# Tuning a minibinder against a bacterial globin domain

The binder covered a mostly helical surface of its target, a bacterial globin domain-containing protein. Leucine, alanine and methionine side chains made much of this patch nonpolar, with arginines, tyrosines and a short acidic loop alongside them.

Target sequence: MTPHDIHLIRHSFNLVQPHAADTAQQFYENLFAADPGLRELFRTDIRHQGERLMTMLAAAIRVLDDPYTLHAALRLLGRRHAGYGVHTEHYATVGGALIKTLRDGLGDAFTAEVHDAWVAMYGVVSRTMIEAAREGAVA

Starting binder, 66 residues: MTEEELKKEIKEFFDKVKEEYRKEFGDDAIEEFERDFDEFYKVYFEHGRGSSPENFVLLFYLTYLN

Computed backbone of the complex, before any changes:
């Protein structure tokens, strides 16, 4: 993930933040449309979960240029999600839902460069979380 | 900012989020919360002093809530 990718991610995320609640709702609708069984993994109210998701994403995006802090946070997140019953294949479904949500919400602002930047970021996120989940299951 | 000043600020922010966590999840949840923060805390001083104390602690707290 390059500095240019980070710039694109931050700029495009700033465009969706005024609509954060709608964005989170759309993400969960896309996620559950892709895999209805994932509903069973959420124990809290979806509205509260959406607020936490958007706040967490904002915080993670703020530290994209601090790879050691980002890596530590993603490892913790991956271990916790494995405890919730999240499996490796769920990350692909989440990635698809995230990209669809951004495409629909950004419209013409969702350029090929913006798409590729988000895919690169999600690749780092998912690989890090999956690796941490496997380490915790073996330990 | 000195290492001692950074430690003091991180502790101040951590104590705040710890009390919020205690309110939501109870006293029994605090031991694991603190233990996981100790591992996260080492990263700040060993590698990743690129973030402010507040942003570092906030990222941990938000990560832990999700």
């Amino acid at each position: 993930m390059t500095p240019h990718d980070i710039h694109l991610i931050r700029h495009s995320f700033n465009l969706v933040q005024p609509h954060a609640a709608d964005t989170a709702q759309q993400f969960y609708e896309n996620l559950f449309a892709a895999d209805p069984g994932l509903r069973e993994l959420f124990r809290t109210d979806i509205r509260h979960q959406g607020e936490r998701l958007m706040t967490m994403l904002a915080a993670a995006i703020r530290v994209l240029d601090d790879p050691y802090t980002l890596h530590a946070a993603l490892r913790l997140l991956g271990r916790r999600h494995a405890g919730y019953g999240v499996h490796t294949e769920h990350y692909a479904t989440v990635g698809g839902a995230l990209i669809k949500t951004l495409r629909d919400g950004l419209g013409d602002a969702f350029t090929a460069e913006v798409h590729d930047a988000w895919v690169a970021m999600y690749g780092v996120v998912s690989r890090t979380m999956i690796e941490a989940a496997r380490e915790g299951a073996v330990a | 900012m000195t290492e001692e000043e950074l430690k003091k600020e991180i502790k101040e922010f951590f104590d705040k989020v710890k009390e919020e966590y205690r309110k939501e999840f109870g006293d029994d949840a605090i031991e694991e919360f603190e233990r996981d923060f100790d591992e996260f805390y080492k990263v700040y001083f060993e590698h990743g002093r690129g973030s402010s104390p507040e942003n570092f602690v906030l990222l941990f707290y938000l990560t832990y809530l999700n």

All structures and outcomes here reflect a prediction model's picture of the interface, not laboratory measurements. Each design was built on the best one so far, called the reference, and compared with it. The starting binder was the first reference.

## 1. L62A

Leu62, in the binder's third helix, rested against the target's Thr55 and Met56. The binder with L62A was predicted to outbind the reference, and replaced it. Alanine kept the Met56 contact, so a smaller side chain may have let the helices sit together more comfortably.

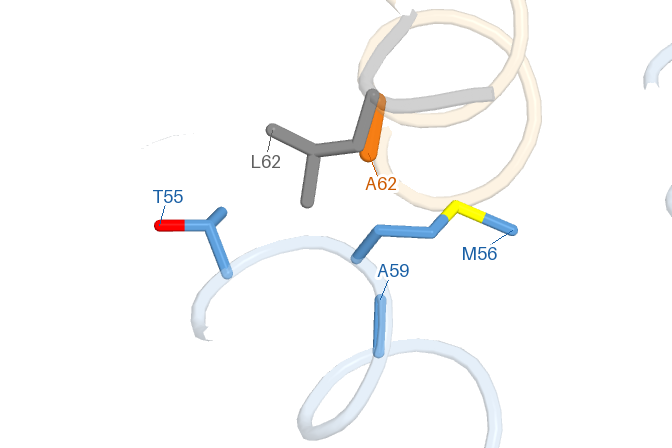
L62A beside target Thr55, Met56 and Ala59, with the old side chain gray, the new one orange and target residues blue. Dashes in these pictures mark polar contacts in a single prediction; only those that persist from model to model count as bonds in the text.

## 2. H47N

The binder's loop residue His47 lay against target Tyr68. With H47N, predicted affinity seemed about the same, and the reference stood. Asparagine still met Tyr68, suggesting that no ring was needed here. Elsewhere, binder Asn55 gained a hydrogen bond to target Arg62.

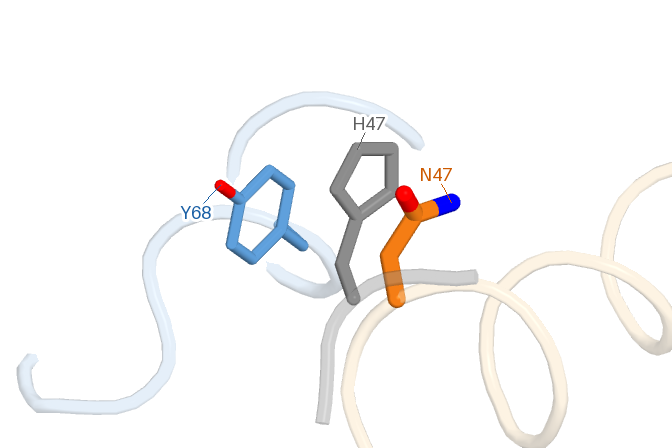
H47N beside target Tyr68.

## 3. V17A

Val17, in the binder's first helix, had no lasting contact with the target. V17A was predicted to be on par with the reference and was dropped. Alanine was equally out of reach, which probably explains the indifference.

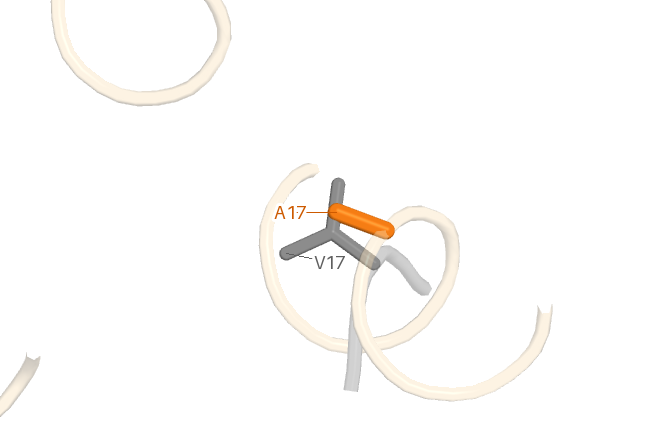
V17A, with no target residue near enough to draw.

## 4. N55D

Asn55, in the binder's third helix, only grazed target Arg62 and Val63. N55D did essentially nothing to predicted binding and was not kept. Aspartate formed a salt bridge with Arg62, but exposed charge pairs often barely repay the cost of shedding water.

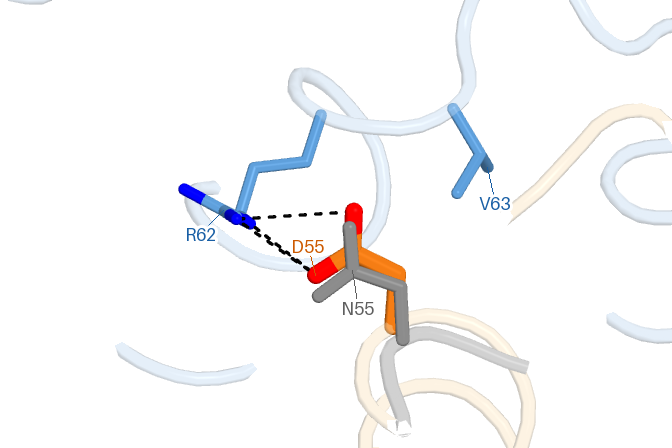
N55D beside target Arg62 and Val63.

## 5. G50L

The binder's loop residue Gly50 brushed target Asp66. Given G50L, the target was expected to find the binder a much unchanged partner, so the reference stayed. Leucine made fuller contact with Asp66, though a charged neighbour presumably offered little hydrophobic reward.

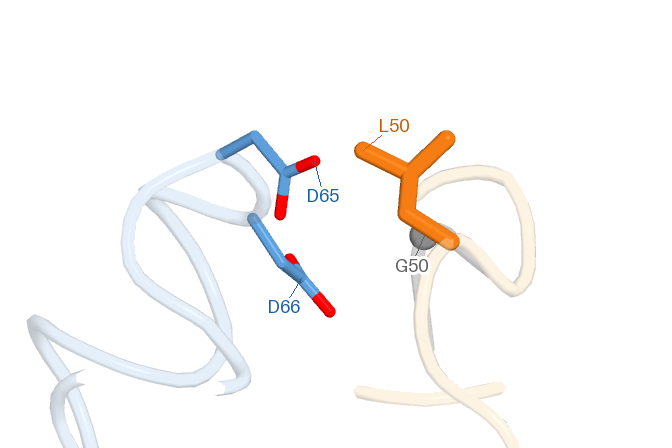
G50L beside target Asp65 and Asp66.

## 6. N55F, L59Y and N66A

Binder Asn55 skimmed target Arg62 and Val63, while Leu59, in the third helix, nestled among target Met56, Ala59, Val63, Thr69 and Ala73. The binder's terminal Asn66 touched target Arg52 and made a backbone hydrogen bond with Tyr84.

This design was predicted to underperform the reference by a wide margin and was discarded. It could not be placed reliably on the target. Tyrosine may have crowded the leucine's site, but the three edits could not be separated.

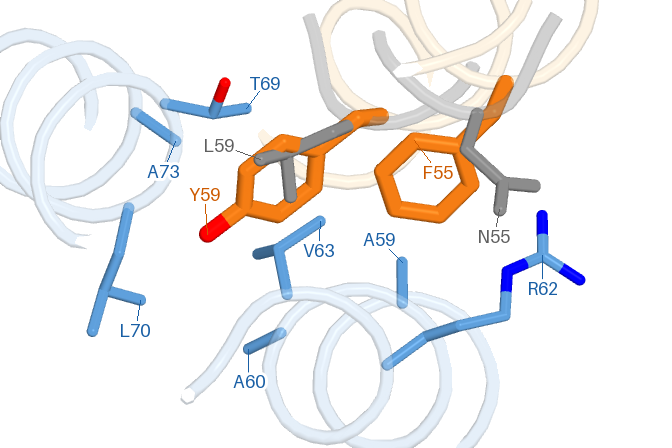
L59Y and N55F near target Ala59, Arg62, Val63, Thr69 and Ala73.

## 7. N66D

This edit altered only binder Asn66, the neighbour of target Arg52 and Tyr84. Predicted affinity appeared lower with N66D, and the reference was retained. Aspartate preserved the Tyr84 bond but traded Arg52 for target Leu77. A charge beside that nonpolar residue may have been costly.

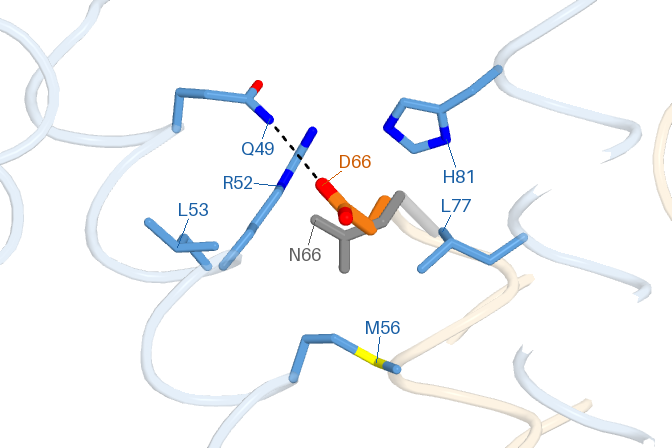
N66D near target Arg52, Met56, Leu77 and His81.

## 8. L59D

Binder Leu59 occupied the largely nonpolar site around target Met56, Ala59, Val63 and Ala73. L59D gave what was likely a poorer binder than the reference, by prediction, and was set aside.

Aspartate touched Ala59 and formed a salt bridge with target Arg62. Binder Glu39 also paired with target Arg79, and Asp36 met Leu76. However, binder Ser51 lost its backbone bond to target Asp66, and binder Ala62 and Thr63 left Met56. The new charge pairs apparently could not replace hydrophobic packing.

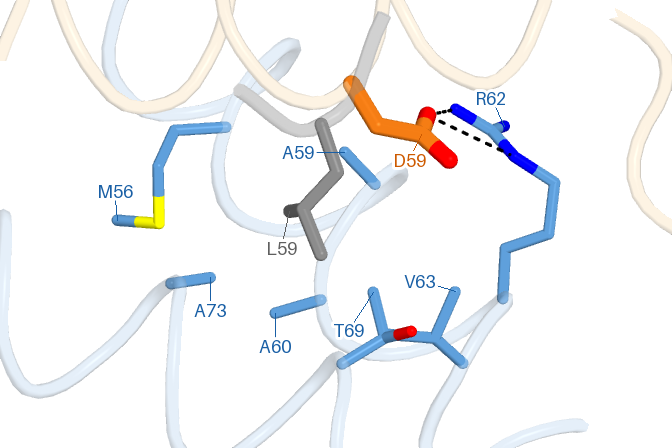
L59D among target Met56, Ala59, Arg62, Val63, Thr69 and Ala73.

## 9. L59K

Here lysine replaced the same leucine in its nonpolar site. L59K sharply reduced predicted binding and was not adopted. No dependable bound arrangement emerged. Together with the aspartate result, this suggested that the site disfavored charge of either sign.

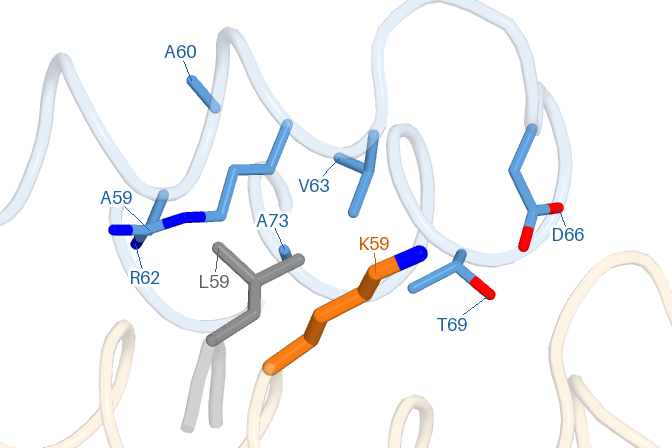
L59K near target Ala59, Arg62, Val63, Thr69 and Ala73.

## 10. H47R

The binder's His47, resting on target Tyr68, became arginine. The target was predicted to hold this variant about as tightly as the reference, which stayed in place. Arginine maintained the Tyr68 contact, and binder Gly50 gained a backbone hydrogen bond to target Asp66. Position 47 seemed to accept quite different polar side chains.

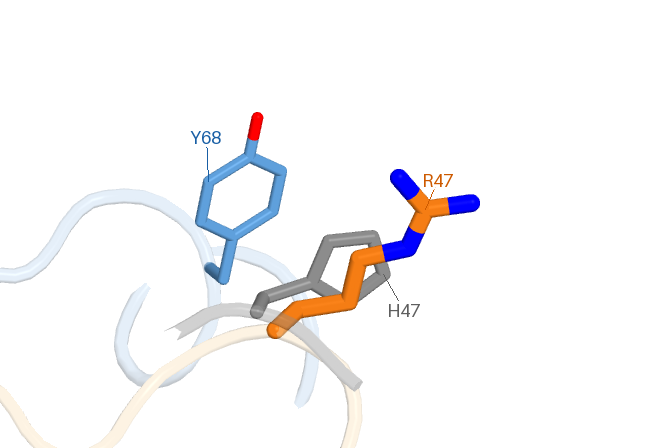
H47R beside target Tyr68.

## 11. H47N, G50L and F56M

Binder His47 contacted target Tyr68, Gly50 grazed Asp66, and Phe56, in the third helix, leaned on Thr69. The binder with all three edits was predicted to outbind the reference and took its place.

Asn47 retained Tyr68 and Leu50 settled against Asp66, while the new methionine only skimmed Thr69. Binder Phe40 now reached Thr69, Ser51 pressed against Asp66, and Asn55 hydrogen-bonded to target Arg62. H47N and G50L had each been neutral, but F56M was never tried alone, so the gain could reflect that edit or the combination.

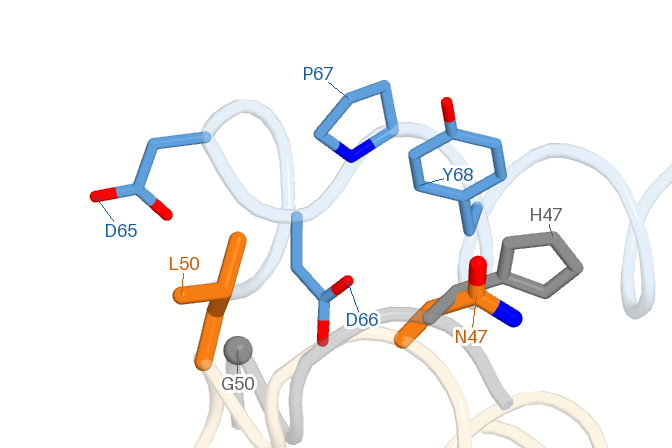
G50L and H47N beside target Asp65, Asp66, Pro67 and Tyr68.

## 12. D36E

Asp36, in the binder's second helix, made only glancing contact with target Leu76. The D36E variant's computed affinity looked about the same, and the edit was left out. Glutamate brushed both Leu76 and target Arg79, probably too loosely to matter.

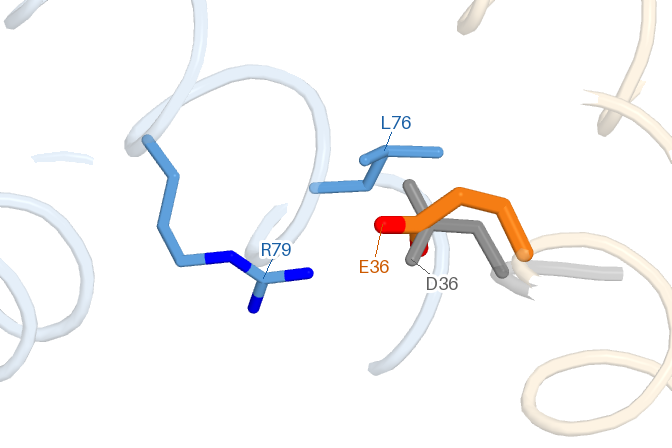
D36E near target Leu76 and Arg79.

## 13. N47I, S51Y and L59S

Binder Asn47 touched target Tyr68, and the loop residue Ser51 hydrogen-bonded to target Asp66. Binder Leu59 sat among target Ala59, Ala60, Val63, Thr69 and Ala73.

The prediction was for a far poorer binder than the reference, so none of these edits was kept. The model found no convincing way to seat it. Losing the serine's bonds or the leucine's packing could each have mattered, but neither edit was isolated.

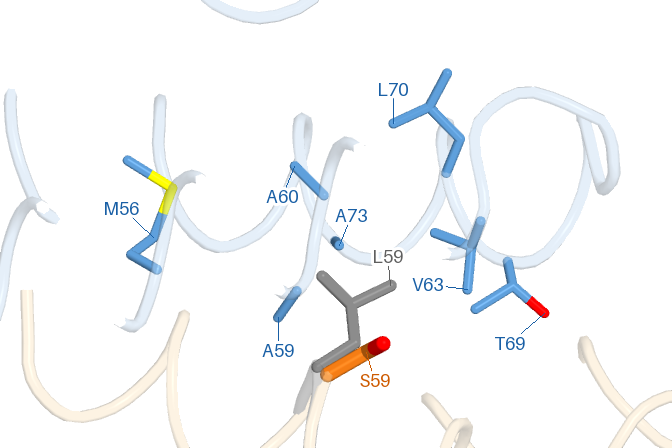
L59S among target Met56, Ala59, Ala60, Val63, Thr69 and Ala73.

## 14. Y64M

Tyr64, near the end of the binder's third helix, lay against target Leu76 and Arg80, with a backbone hydrogen bond to the latter. Y64M greatly improved predicted binding, and this design became the reference.

Methionine preserved those interactions, and binder Thr63 gained a backbone hydrogen bond to Arg80. A flexible side chain may have let the helix end settle better than a rigid ring did, although the contacts alone hardly explain so large a gain.

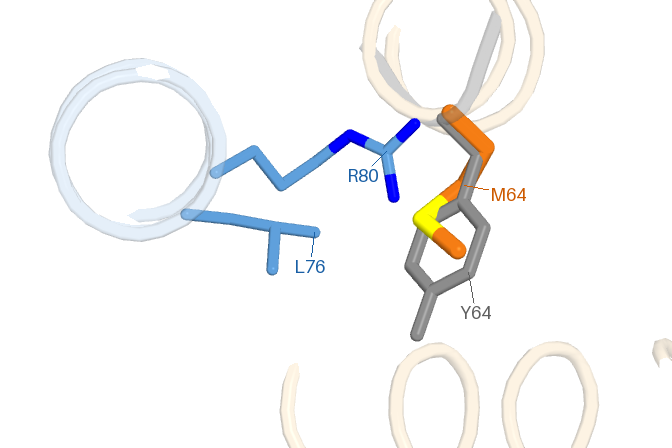
Y64M beside target Leu76 and Arg80.

## 15. V43T, Y44F and A62N

In the binder's second helix, Val43 touched target Tyr68 and Ala72, while Tyr44 grazed Asp66 and Thr69. Binder Ala62 faced target Thr55 and Met56. With these edits, the target was expected to find the binder a looser partner, and the reference held.

Thr43 lost Ala72, Phe44 had no persistent contact, and Asn62 kept the alanine's partners. Binder Met56 gained target Thr69 and Leu59 gained Val63, but Thr63 left target Met56 and Asn66 lost a hydrogen bond to Arg52's backbone. Added polarity at 43 or 62 may have hurt, though no single edit could be blamed.

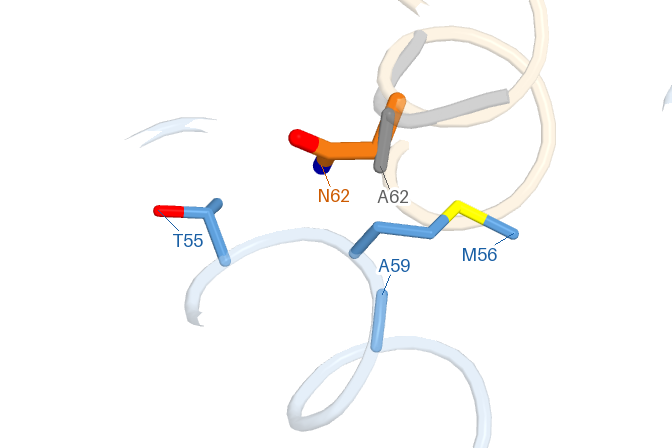
A62N beside target Thr55, Met56 and Ala59.

## 16. L50F, F60Y and A62T

Binder Leu50 touched target Asp66. In the third helix, Phe60 rested on target Leu76, and Ala62 on Thr55 and Met56. This design was predicted to underperform the reference and was not carried forward.

Each replacement kept the same partners, and binder Leu59 gained target Met56, so the contacts did not explain the decline. Extra bulk at 62 would fit the earlier designs, but the other edits may have contributed.

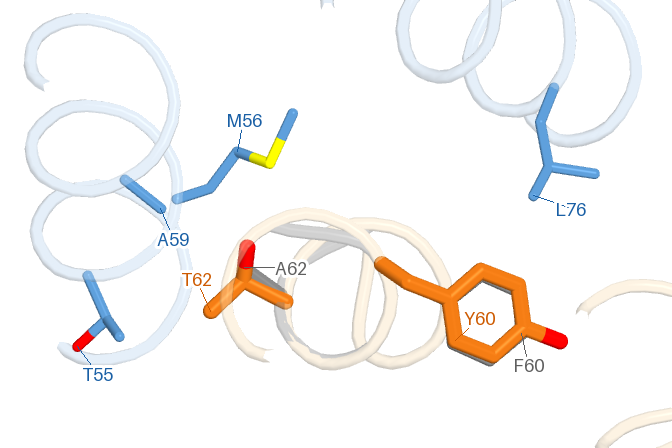
A62T and F60Y near target Thr55, Met56, Ala59 and Leu76.

## 17. N55D

Binder Asn55 now lay against target Arg62. In this setting, N55D seemed to leave predicted affinity about the same, and the reference remained. The salt bridge to Arg62 formed again, and binder Leu59 gained target Val63. As before, the cost of shedding water may have offset the charge pair.

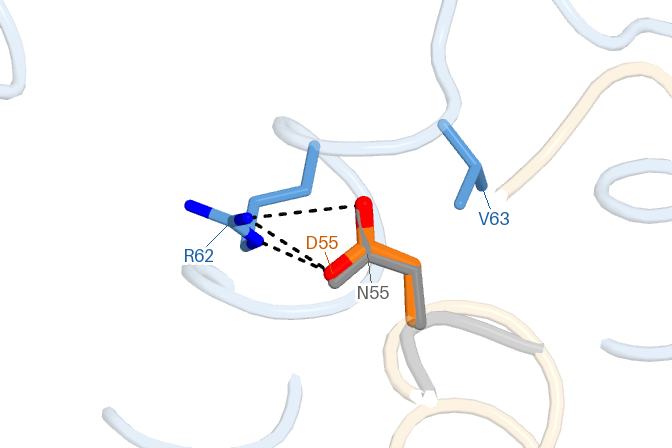
N55D beside target Arg62 and Val63.

## The resulting binder

Design 14 was the best overall, carrying H47N, G50L, F56M, L62A and Y64M. It was predicted to bind far better than the starting binder, with a confidently modelled interface.

Final sequence: MTEEELKKEIKEFFDKVKEEYRKEFGDDAIEEFERDFDEFYKVYFENGRLSSPENMVLLFYATMLN

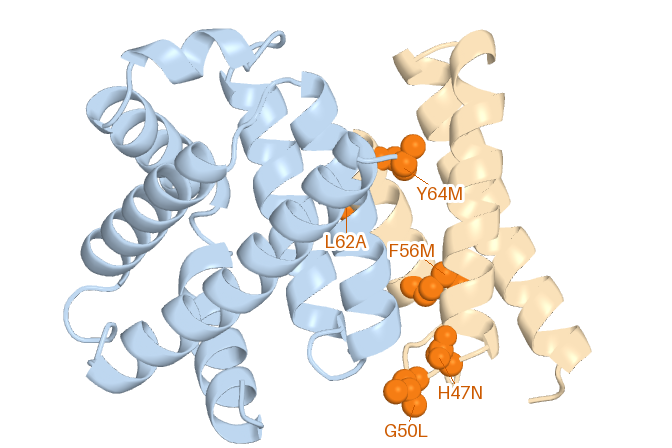
The final complex, with the target pale blue, the binder pale orange and the changed side chains as orange spheres.

## What this target wants

The predictions favored a nonpolar core built on the binder's third helix. Leucine suited position 59, facing target Ala59, Ala60, Thr69 and Ala73. Small alanine suited 62, against Thr55 and Met56, and flexible methionine suited 64, against Leu76 and Arg80. Binder Phe40, Val43, Phe60 and Thr63 extended this packing, though none was varied alone.

Polar contacts framed the core: binder Ser51 with target Asp66, Glu24 and Asn66 with Arg52, and backbone bonds from the binder's tail to Arg80 and Tyr84. Position 47 tolerated histidine, asparagine or arginine, and the acidic replacements at 36 and 55 made little difference.

The predictions argued against charge at 59, aspartate at 66 and, more tentatively, anything larger than alanine at 62. They favored a comfortable nonpolar fit over additional salt bridges.